User: What is the target?

Model: It is diadenosine tetraphosphate hydrolase from Candidatus Shapirobacteria, or possibly one domain of it. Every structure and binding effect discussed here is a prediction, and nothing is measured.

User: The target sequence is: MDDCIFCKIVKGDIPCYKVYEDDKYLGFLDIKPLNIGNSLLIPKDHHHWVYDVPNFGQYFEIAKKIALETKNIVNAEAVSFLTLGYEVPHAHIRIIPRFPNDLHTHGIDTNLIVNQSKEDFVEISAKIFNLLK

The starting design, a 93-residue minibinder, is: SDSFAYEASSDDDVEVFALKDKNSEEDVYNIFVYSERGGGHARMIGKEIDDEDEAVALAKQLAEDIAALESDEELDAFIEENEDDDDLDVLLN

Predicted complex (target, then binder):
């Protein structure tokens, strides 16, 4: 889809910080992270909703692999998964590390964006990618 | 954070970092390459270097070597050849 921002990322027209890639999926760090190490996992084929993605179980098994490596790399206490689809109509699983006393007190607040340095983007993404390759 | 960061750039938006490892109990450094070519990808091409001056020198040499490359295929091949290579210090000689 020419107008879809996630399709442009899959094609390489928009750069990202990859954490995972295979023939069907692309995982990358969210540039507006809700906590340190927050990533997205998307299908390479354009599907609007996560439940439209073929082999839905495999999709979430890969999200689990990313979540567990991320949890260890950023020293999170847990990881939250969130699926939306109203703003960007391309399936994505938000993989959100959780920390004691983080600001997500009544569930995930998608307006609470944290500052993450370029060095952290580089180190976190490279370490996760290397562990999952 | 007490993380050390060294950054060098090439003409093709390729950056090389020497970063103190935040996950290690030891004072060690890892070398990373980030490239926006081909969609963006940060890769670790040197790890657990225990001498800061050596890590900085390796990052500088890698940035120079990478600057001479002309394509994403050449960059990928260069990184694959040097990824997880404990002998990266030979590039300083």
């Amino acid at each position: 889809m020419d107008d879809c921002i996630f399709c442009k990322i899959v094609k390489g027209d928009i750069p990202c910080y990859k954490v995972y890639e295979d023939d069907k999926y692309l995982g990358f760090l969210d540039i507006k992270p809700l906590n340190i190490g927050n990533s997205l996992l998307i299908p390479k084929d354009h599907h609007h909703w996560v439940y439209d993605v073929p082999n839905f179980g495999q999709y979430f098994e890969i999200a689990k692999k990313i979540a567990l490596e991320t949890k260890n790399i950023v020293n999170a206490e847990a990881v939250s998964f969130l699926t939306l689809g109203y703003e960007v109509p391309h399936a994505h699983i938000r993989i959100i590390p959780r920390f004691p006393n983080d600001l997500h007190t009544h569930g995930i607040d998608t307006n609470l964006i944290v500052n993450q340095s370029k060095e952290d983007f580089v180190e976190i993404s490279a370490k996760i990618f290397n562990l999952l390759k | 954070s007490d993380s050390f960061a060294y950054e060098a750039s090439s003409d093709d938006d390729v950056e090389v970092f020497a970063l103190k490892d935040k996950n290690s109990e030891e004072d060690v450094y890892n070398i990373f390459v980030y490239s926006e070519r081909g969609g963006g990808h940060a890769r670790m091409i040197g790890k657990e270097i225990d001498d800061e001056d050596e890590a900085v020198a390796l990052a500088k040499q890698l940035a120079e070597d990478i600057a001479a490359l002309e394509s994403d295929e050449e960059l990928d091949a260069f990184i694959e050849e040097n990824e997880d290579d404990d002998d990266l210090d030979v590039l300083l000689n």

Where does it sit?

Model: Its strands and loops lie against the target's helix from K118 to F129 and the loop from P15 to K18. Binder F17, F32, Y34 and A42 gather around target V122. Salt bridges flank them, pairing binder E15, D21 and K22 with target K118, K127 and D120, respectively.

User: The first trial is N23->F, in a binder loop. How does it fare?

Model: It is expected to help. N23 hydrogen-bonds to target K127 and the backbone of I73. Phenylalanine gives up those bonds and settles against target I36, V74, E123 and I124, while binder K22 adds packing on D120 and a backbone hydrogen bond to E123. This largely hydrophobic patch probably suits a ring better than a small amide. The variant becomes the best design so far.

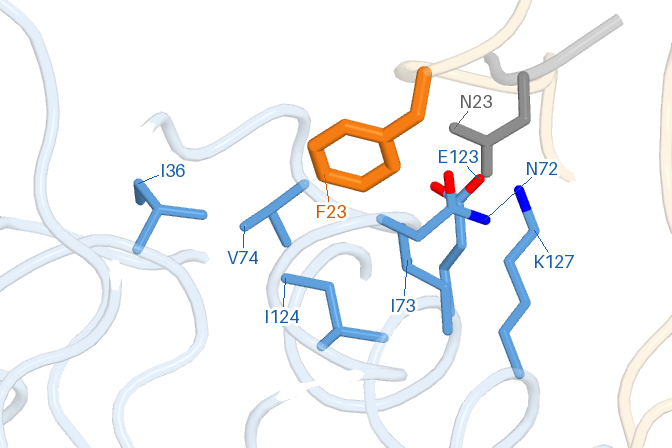
N23->F beside target I36, I73, V74, E123, I124 and K127, with the old side chain gray, the new one orange and target residues blue. Only one of the repeated predictions is pictured each time, with dashes for its possible hydrogen bonds; a bond that most other predictions lack is treated as absent in the text.

User: What about D21->L/K22->H/H41->W?

Model: That ranks far lower, and all three are dropped. The mutations remove the salt bridges from D21 to target K127 and from K22 to target D120, and put a bulkier ring where H41 rests on target K18 and F129. The variant has no reliable predicted placement, so its new contacts are unknown and the blame cannot be divided.

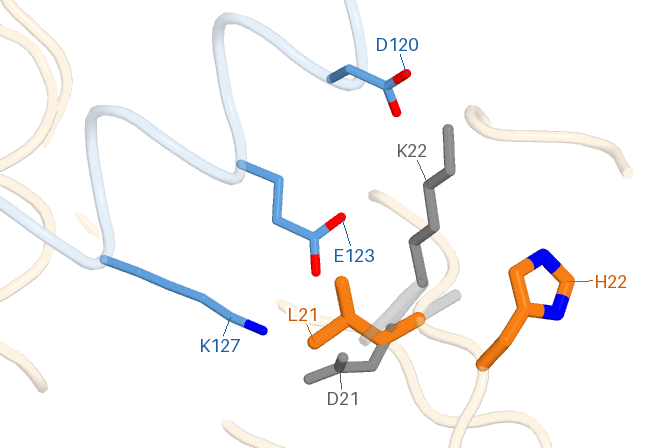
K22->H and D21->L overlaid on the earlier design's pose, with target D120, E123 and K127.

User: And E36->Y, in another loop?

Model: It is expected to hurt badly, so E36 stays. The glutamate lies against target P15. Aromatic rings often stack well on proline, but here the prediction cannot settle on a bound arrangement. The ring may be too bulky, or the charge may matter; there are no new contacts to judge by.

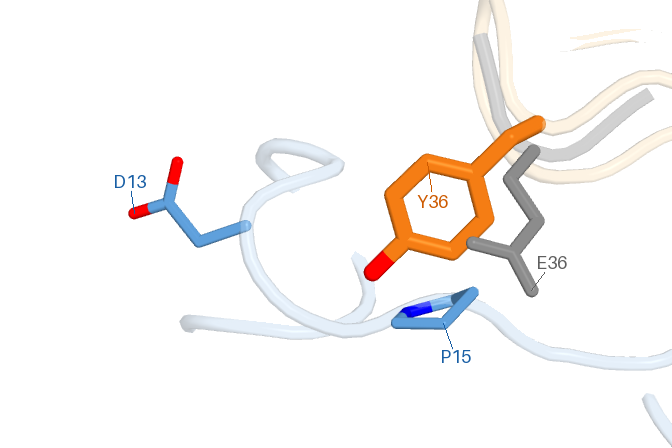
E36->Y superimposed on the earlier design's pose, near target D13 and P15.

User: What does A42->M do on the fourth strand?

Model: It ranks far lower and is discarded. Alanine fits against target V122 and A126. Methionine keeps both and reaches Y17, and binder L19 picks up V122, but binder H41 loses F129. A plausible reading is that this spot is already snug, and a long side chain pushes its neighbors out of place.

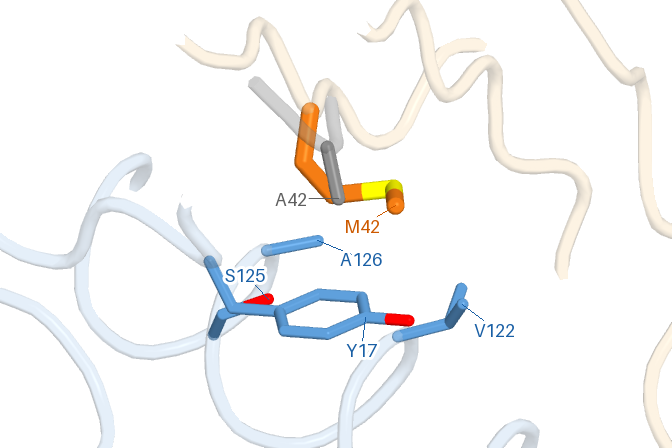
A42->M among target Y17, V122, S125 and A126.

User: How about reversing a charge with D21->R?

Model: The mutation is expected to hurt a great deal and is not kept. D21 sits between two target charges, close to the negative E123 and bridged to the positive K127. Arginine removes the first pairing of like charges but turns the bridge into another. That suggests K127 is the more important partner here.

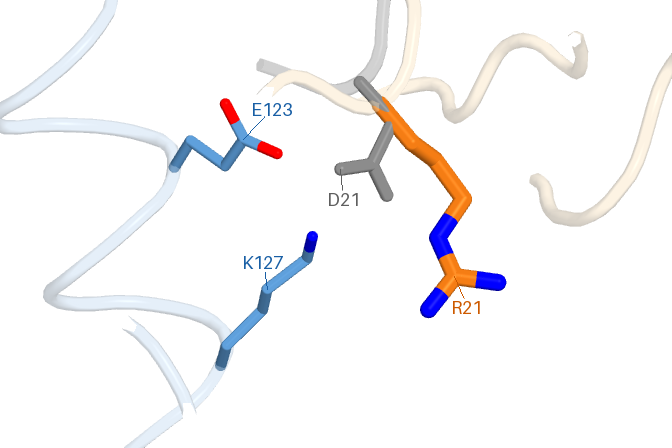
D21->R next to target E123 and K127.

User: And the reversal E25->K?

Model: This one ranks higher and joins N23->F in the best design so far. Neither side chain at this loop position makes a lasting contact with the target. Elsewhere, binder Y34 regains its packing on target V122. A long-range charge effect or a shift in the loop is possible, but the contacts do not establish a cause.

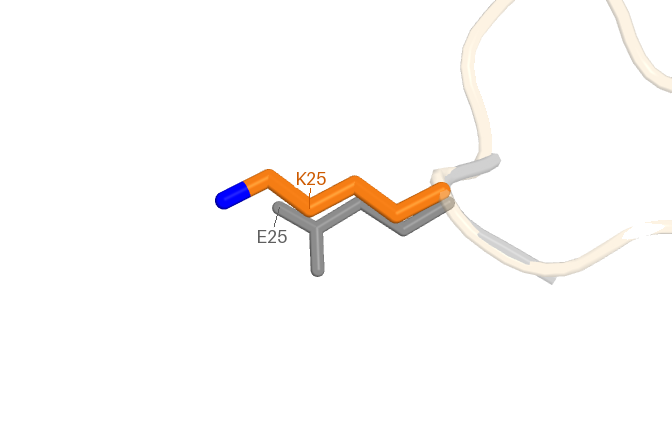
E25->K, with no target residue near enough to draw.

User: What comes of E15->P/N30->E/Y34->H?

Model: The set ranks far lower and is left behind. Proline loses E15's salt bridge to target K118, and it generally fits strands poorly. H34 still touches target Y17 and V122 but lacks the tyrosine's hydrogen bond to the C16 backbone. E30 bridges to target K127, though it also lies near the like-charged E123. Binder E36 trades P15 for a bridge to K118. The new bridges apparently do not offset the losses, but no mutation can be singled out.

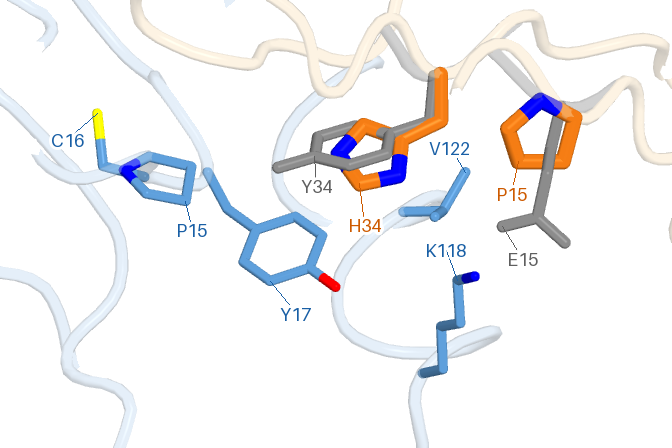
Y34->H and E15->P with target P15, C16, Y17, K118 and V122.

User: Does V56->I, in the binder's first helix, change anything?

Model: It ranks about level, and V56 remains. Neither residue holds a contact with the target, so one extra carbon probably matters little to the interface.

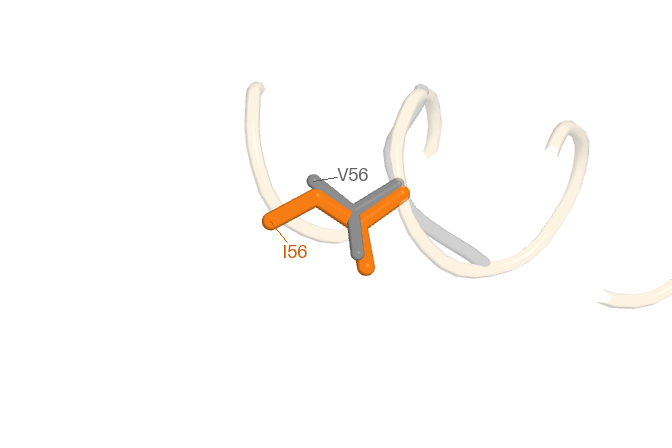
V56->I, with no target residue within drawing range.

User: How does R43->M do?

Model: It is expected to make little difference and is not adopted. R43 leans on target F129 but brings its positive charge near K133. Methionine sheds both interactions and only grazes A126, while binder M44 gains contact with target K127. The gains and losses may cancel.

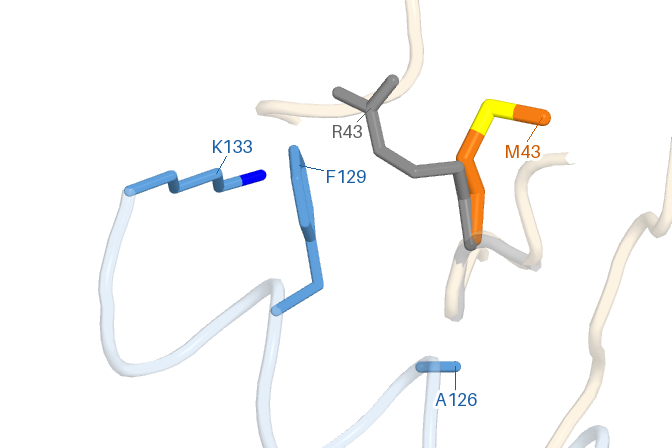
R43->M near target A126, F129 and K133.

User: What happens with S3->G/F32->Y/D51->S?

Model: Together they are expected to help, and all three enter the best design so far. Y32 covers the same target residues as phenylalanine, V122, E123 and A126, with an added hydroxyl that could suit the polar surroundings. G3 loses serine's faint contact with target E119, and position 51 stays off the interface. Binder S1 now rests on E119 and hydrogen-bonds to D120, and M44 meets K127. Glycine's flexibility might let the chain end settle there, but no single mutation can take the credit.

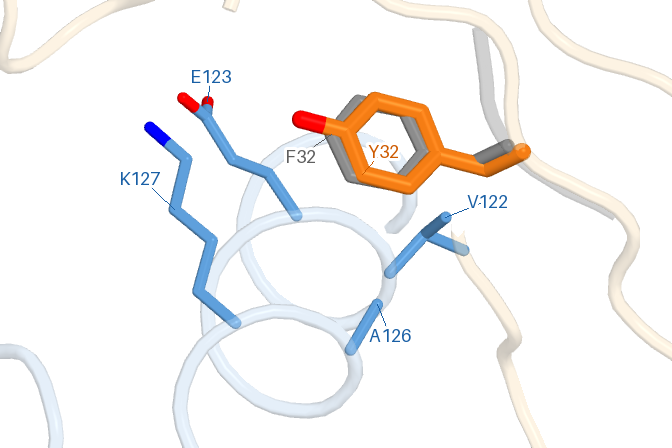
F32->Y against target V122, E123, A126 and K127.

User: And F17->M/G39->S/H41->R?

Model: The combination ranks lower, so none is retained. F17 spans target K118, E119 and V122, whereas methionine misses E119. G39's backbone hydrogen bond to target C16 disappears, leaving serine just brushing K18. R41 takes over that bond and lies along P15, C16 and Y17, abandoning histidine's contacts with K18 and F129. Binder Y34 gains K118 but loses its own bond to C16, and S1 lets go of E119 and D120. The cost could come from any of these rearrangements.

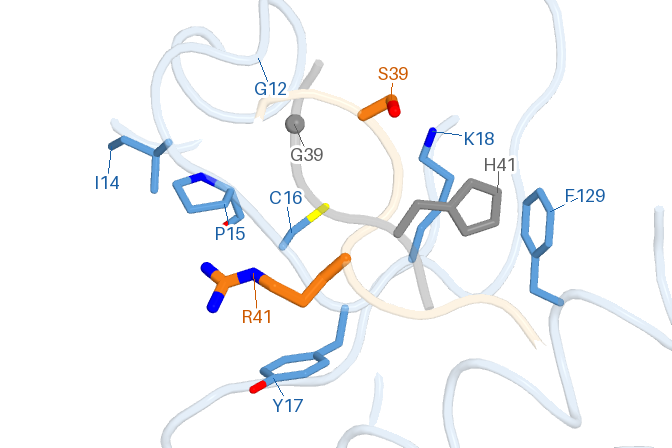
H41->R and G39->S with target P15, C16, Y17, K18 and F129.

User: What about E15->D/F17->M/R43->L?

Model: These are expected to hurt and are set aside. The shorter D15 still bridges to target K118. M17 again misses E119, and L43 leaves F129 and scarcely reaches A126. Binder H41 also loses F129, and E83 loses its salt bridge to target K133. F17->M is common to this trial and the previous one, which makes it a suspect without isolating it.

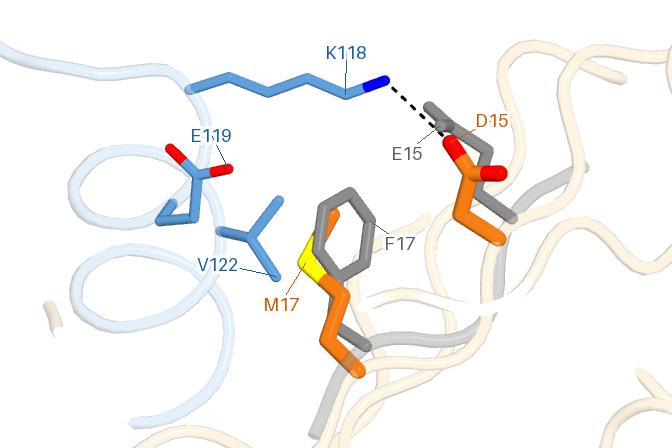
F17->M and E15->D beside target K118, E119 and V122.

User: How does M44->L compare?

Model: Its rank is essentially unchanged, and methionine stays. The contact moves from target K127 to N130, while binder F17 loses K118. This edge of the interface seems able to use either side chain.

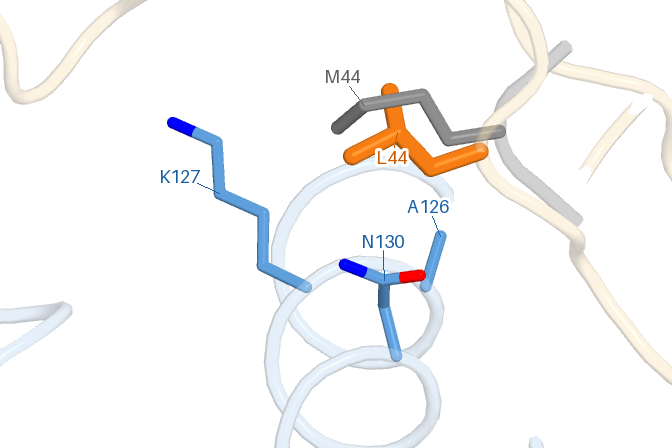
M44->L near target A126, K127 and N130.

User: And F17->M on its own?

Model: Alone, it ranks lower and is not carried forward. Methionine keeps only target V122 out of the ring's three partners. Binder S1 loses E119 and D120, and Y34 loses its bond to the C16 backbone. The broad, rigid ring probably covers the carbon portions of K118 and E119 better than a flexible chain. This mutation may account for some of the decline in both combinations containing it.

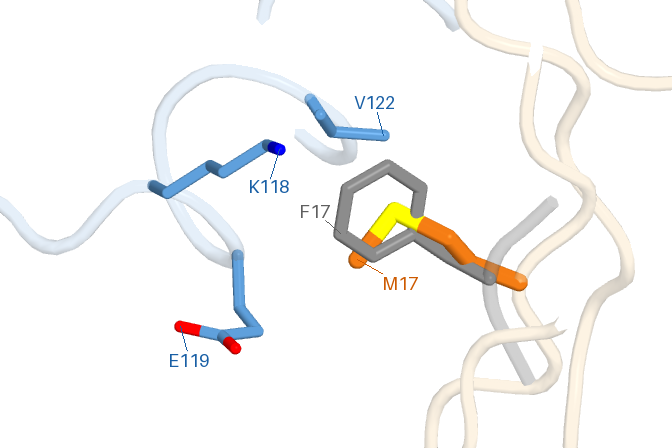
F17->M facing target K118, E119 and V122.

User: What does K22->H do by itself?

Model: It is expected to hurt severely, so lysine remains. The backbone hydrogen bond to target E123 survives, but the packing and salt bridge with D120 vanish, and binder S1 slips off E119. Histidine is shorter and mostly neutral, so it probably cannot supply the reach or charge that D120 favors. This could be enough to explain the large drop with D21->L/K22->H/H41->W, though the other two may contribute.

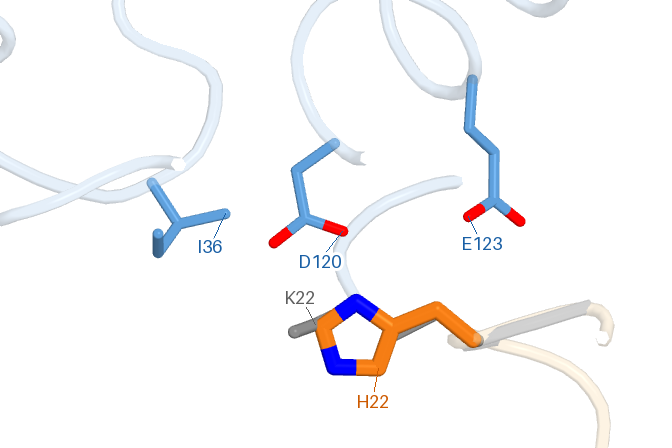
K22->H with target I36, D120 and E123.

User: How about A18->V, on the second strand?

Model: It ranks lower, and A18 is kept. Neither residue engages the target, yet binder S1 loses target E119 and D120, and H41 loses K18. Because strand side chains alternate faces, position 18 likely points away from the interface formed by F17 and L19. Extra bulk there may disturb the binder's own packing.

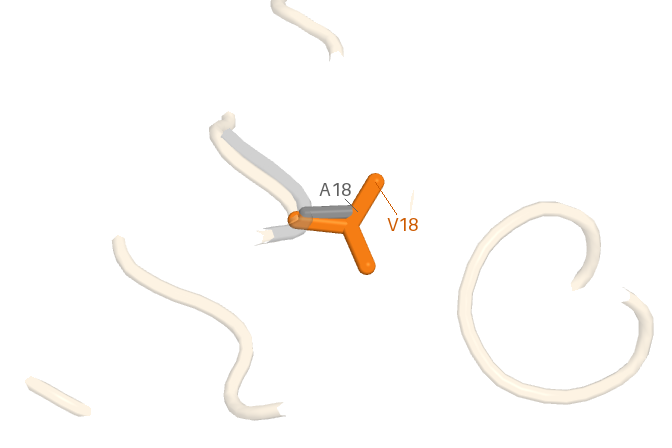
A18->V, with no target residue close enough to show.

User: And M44->W?

Model: Little change is expected, and M44 stays. Tryptophan touches both target K127 and N130, where methionine touches only K127. Binder K47 gains a hydrogen bond to N130, while S1 loses its packing on E119. As with leucine, different contacts at this edge bring no clear predicted benefit.

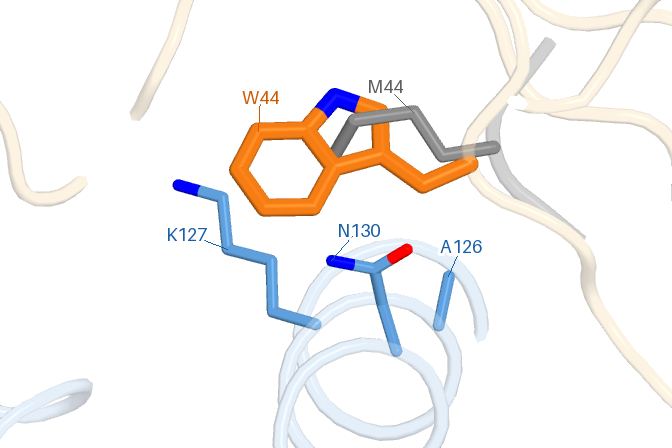
M44->W alongside target A126, K127 and N130.

User: Which design is best overall?

Model: The one carrying S3->G/N23->F/E25->K/F32->Y/D51->S. It ranks far higher than the start, and its interface is predicted with confidence.

Its sequence is: SDGFAYEASSDDDVEVFALKDKFSKEDVYNIYVYSERGGGHARMIGKEIDSEDEAVALAKQLAEDIAALESDEELDAFIEENEDDDDLDVLLN

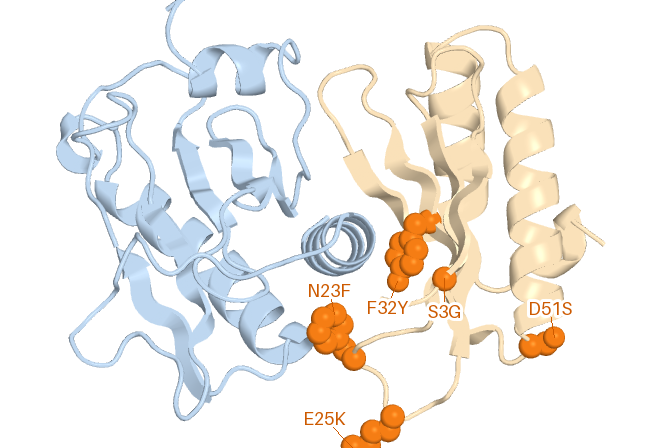
The whole final complex, with the target pale blue, the binder pale orange and side chains that differ from the start as orange spheres.

User: What does this target want from a binder?

Model: The predictions favor aromatic cover with well-placed charges around it. Binder position 23 does well with phenylalanine against target I36, V74 and I124. Around target V122, they favor phenylalanine over methionine at binder position 17 and a small alanine at 42, alongside rings at 32 and 34. Binder position 21 prefers an acid facing target K127, and 22 a long, positive side chain facing D120. Lysine is also favored over glutamate at 25, for unclear reasons.

The best design further keeps an acid at 15 for target K118, G39 and Y34 bonded to the C16 backbone, and H41 on K18 and F129, although these positions are only varied in combinations. Binder positions 43, 44 and 56 tolerate the single substitutions tried.

The predictions argue against added bulk at binder positions 18 and 42, tyrosine at 36, arginine at 21 and histidine at 22. Extra contacts are not expected to help when they cost the ones that hold the binder in place.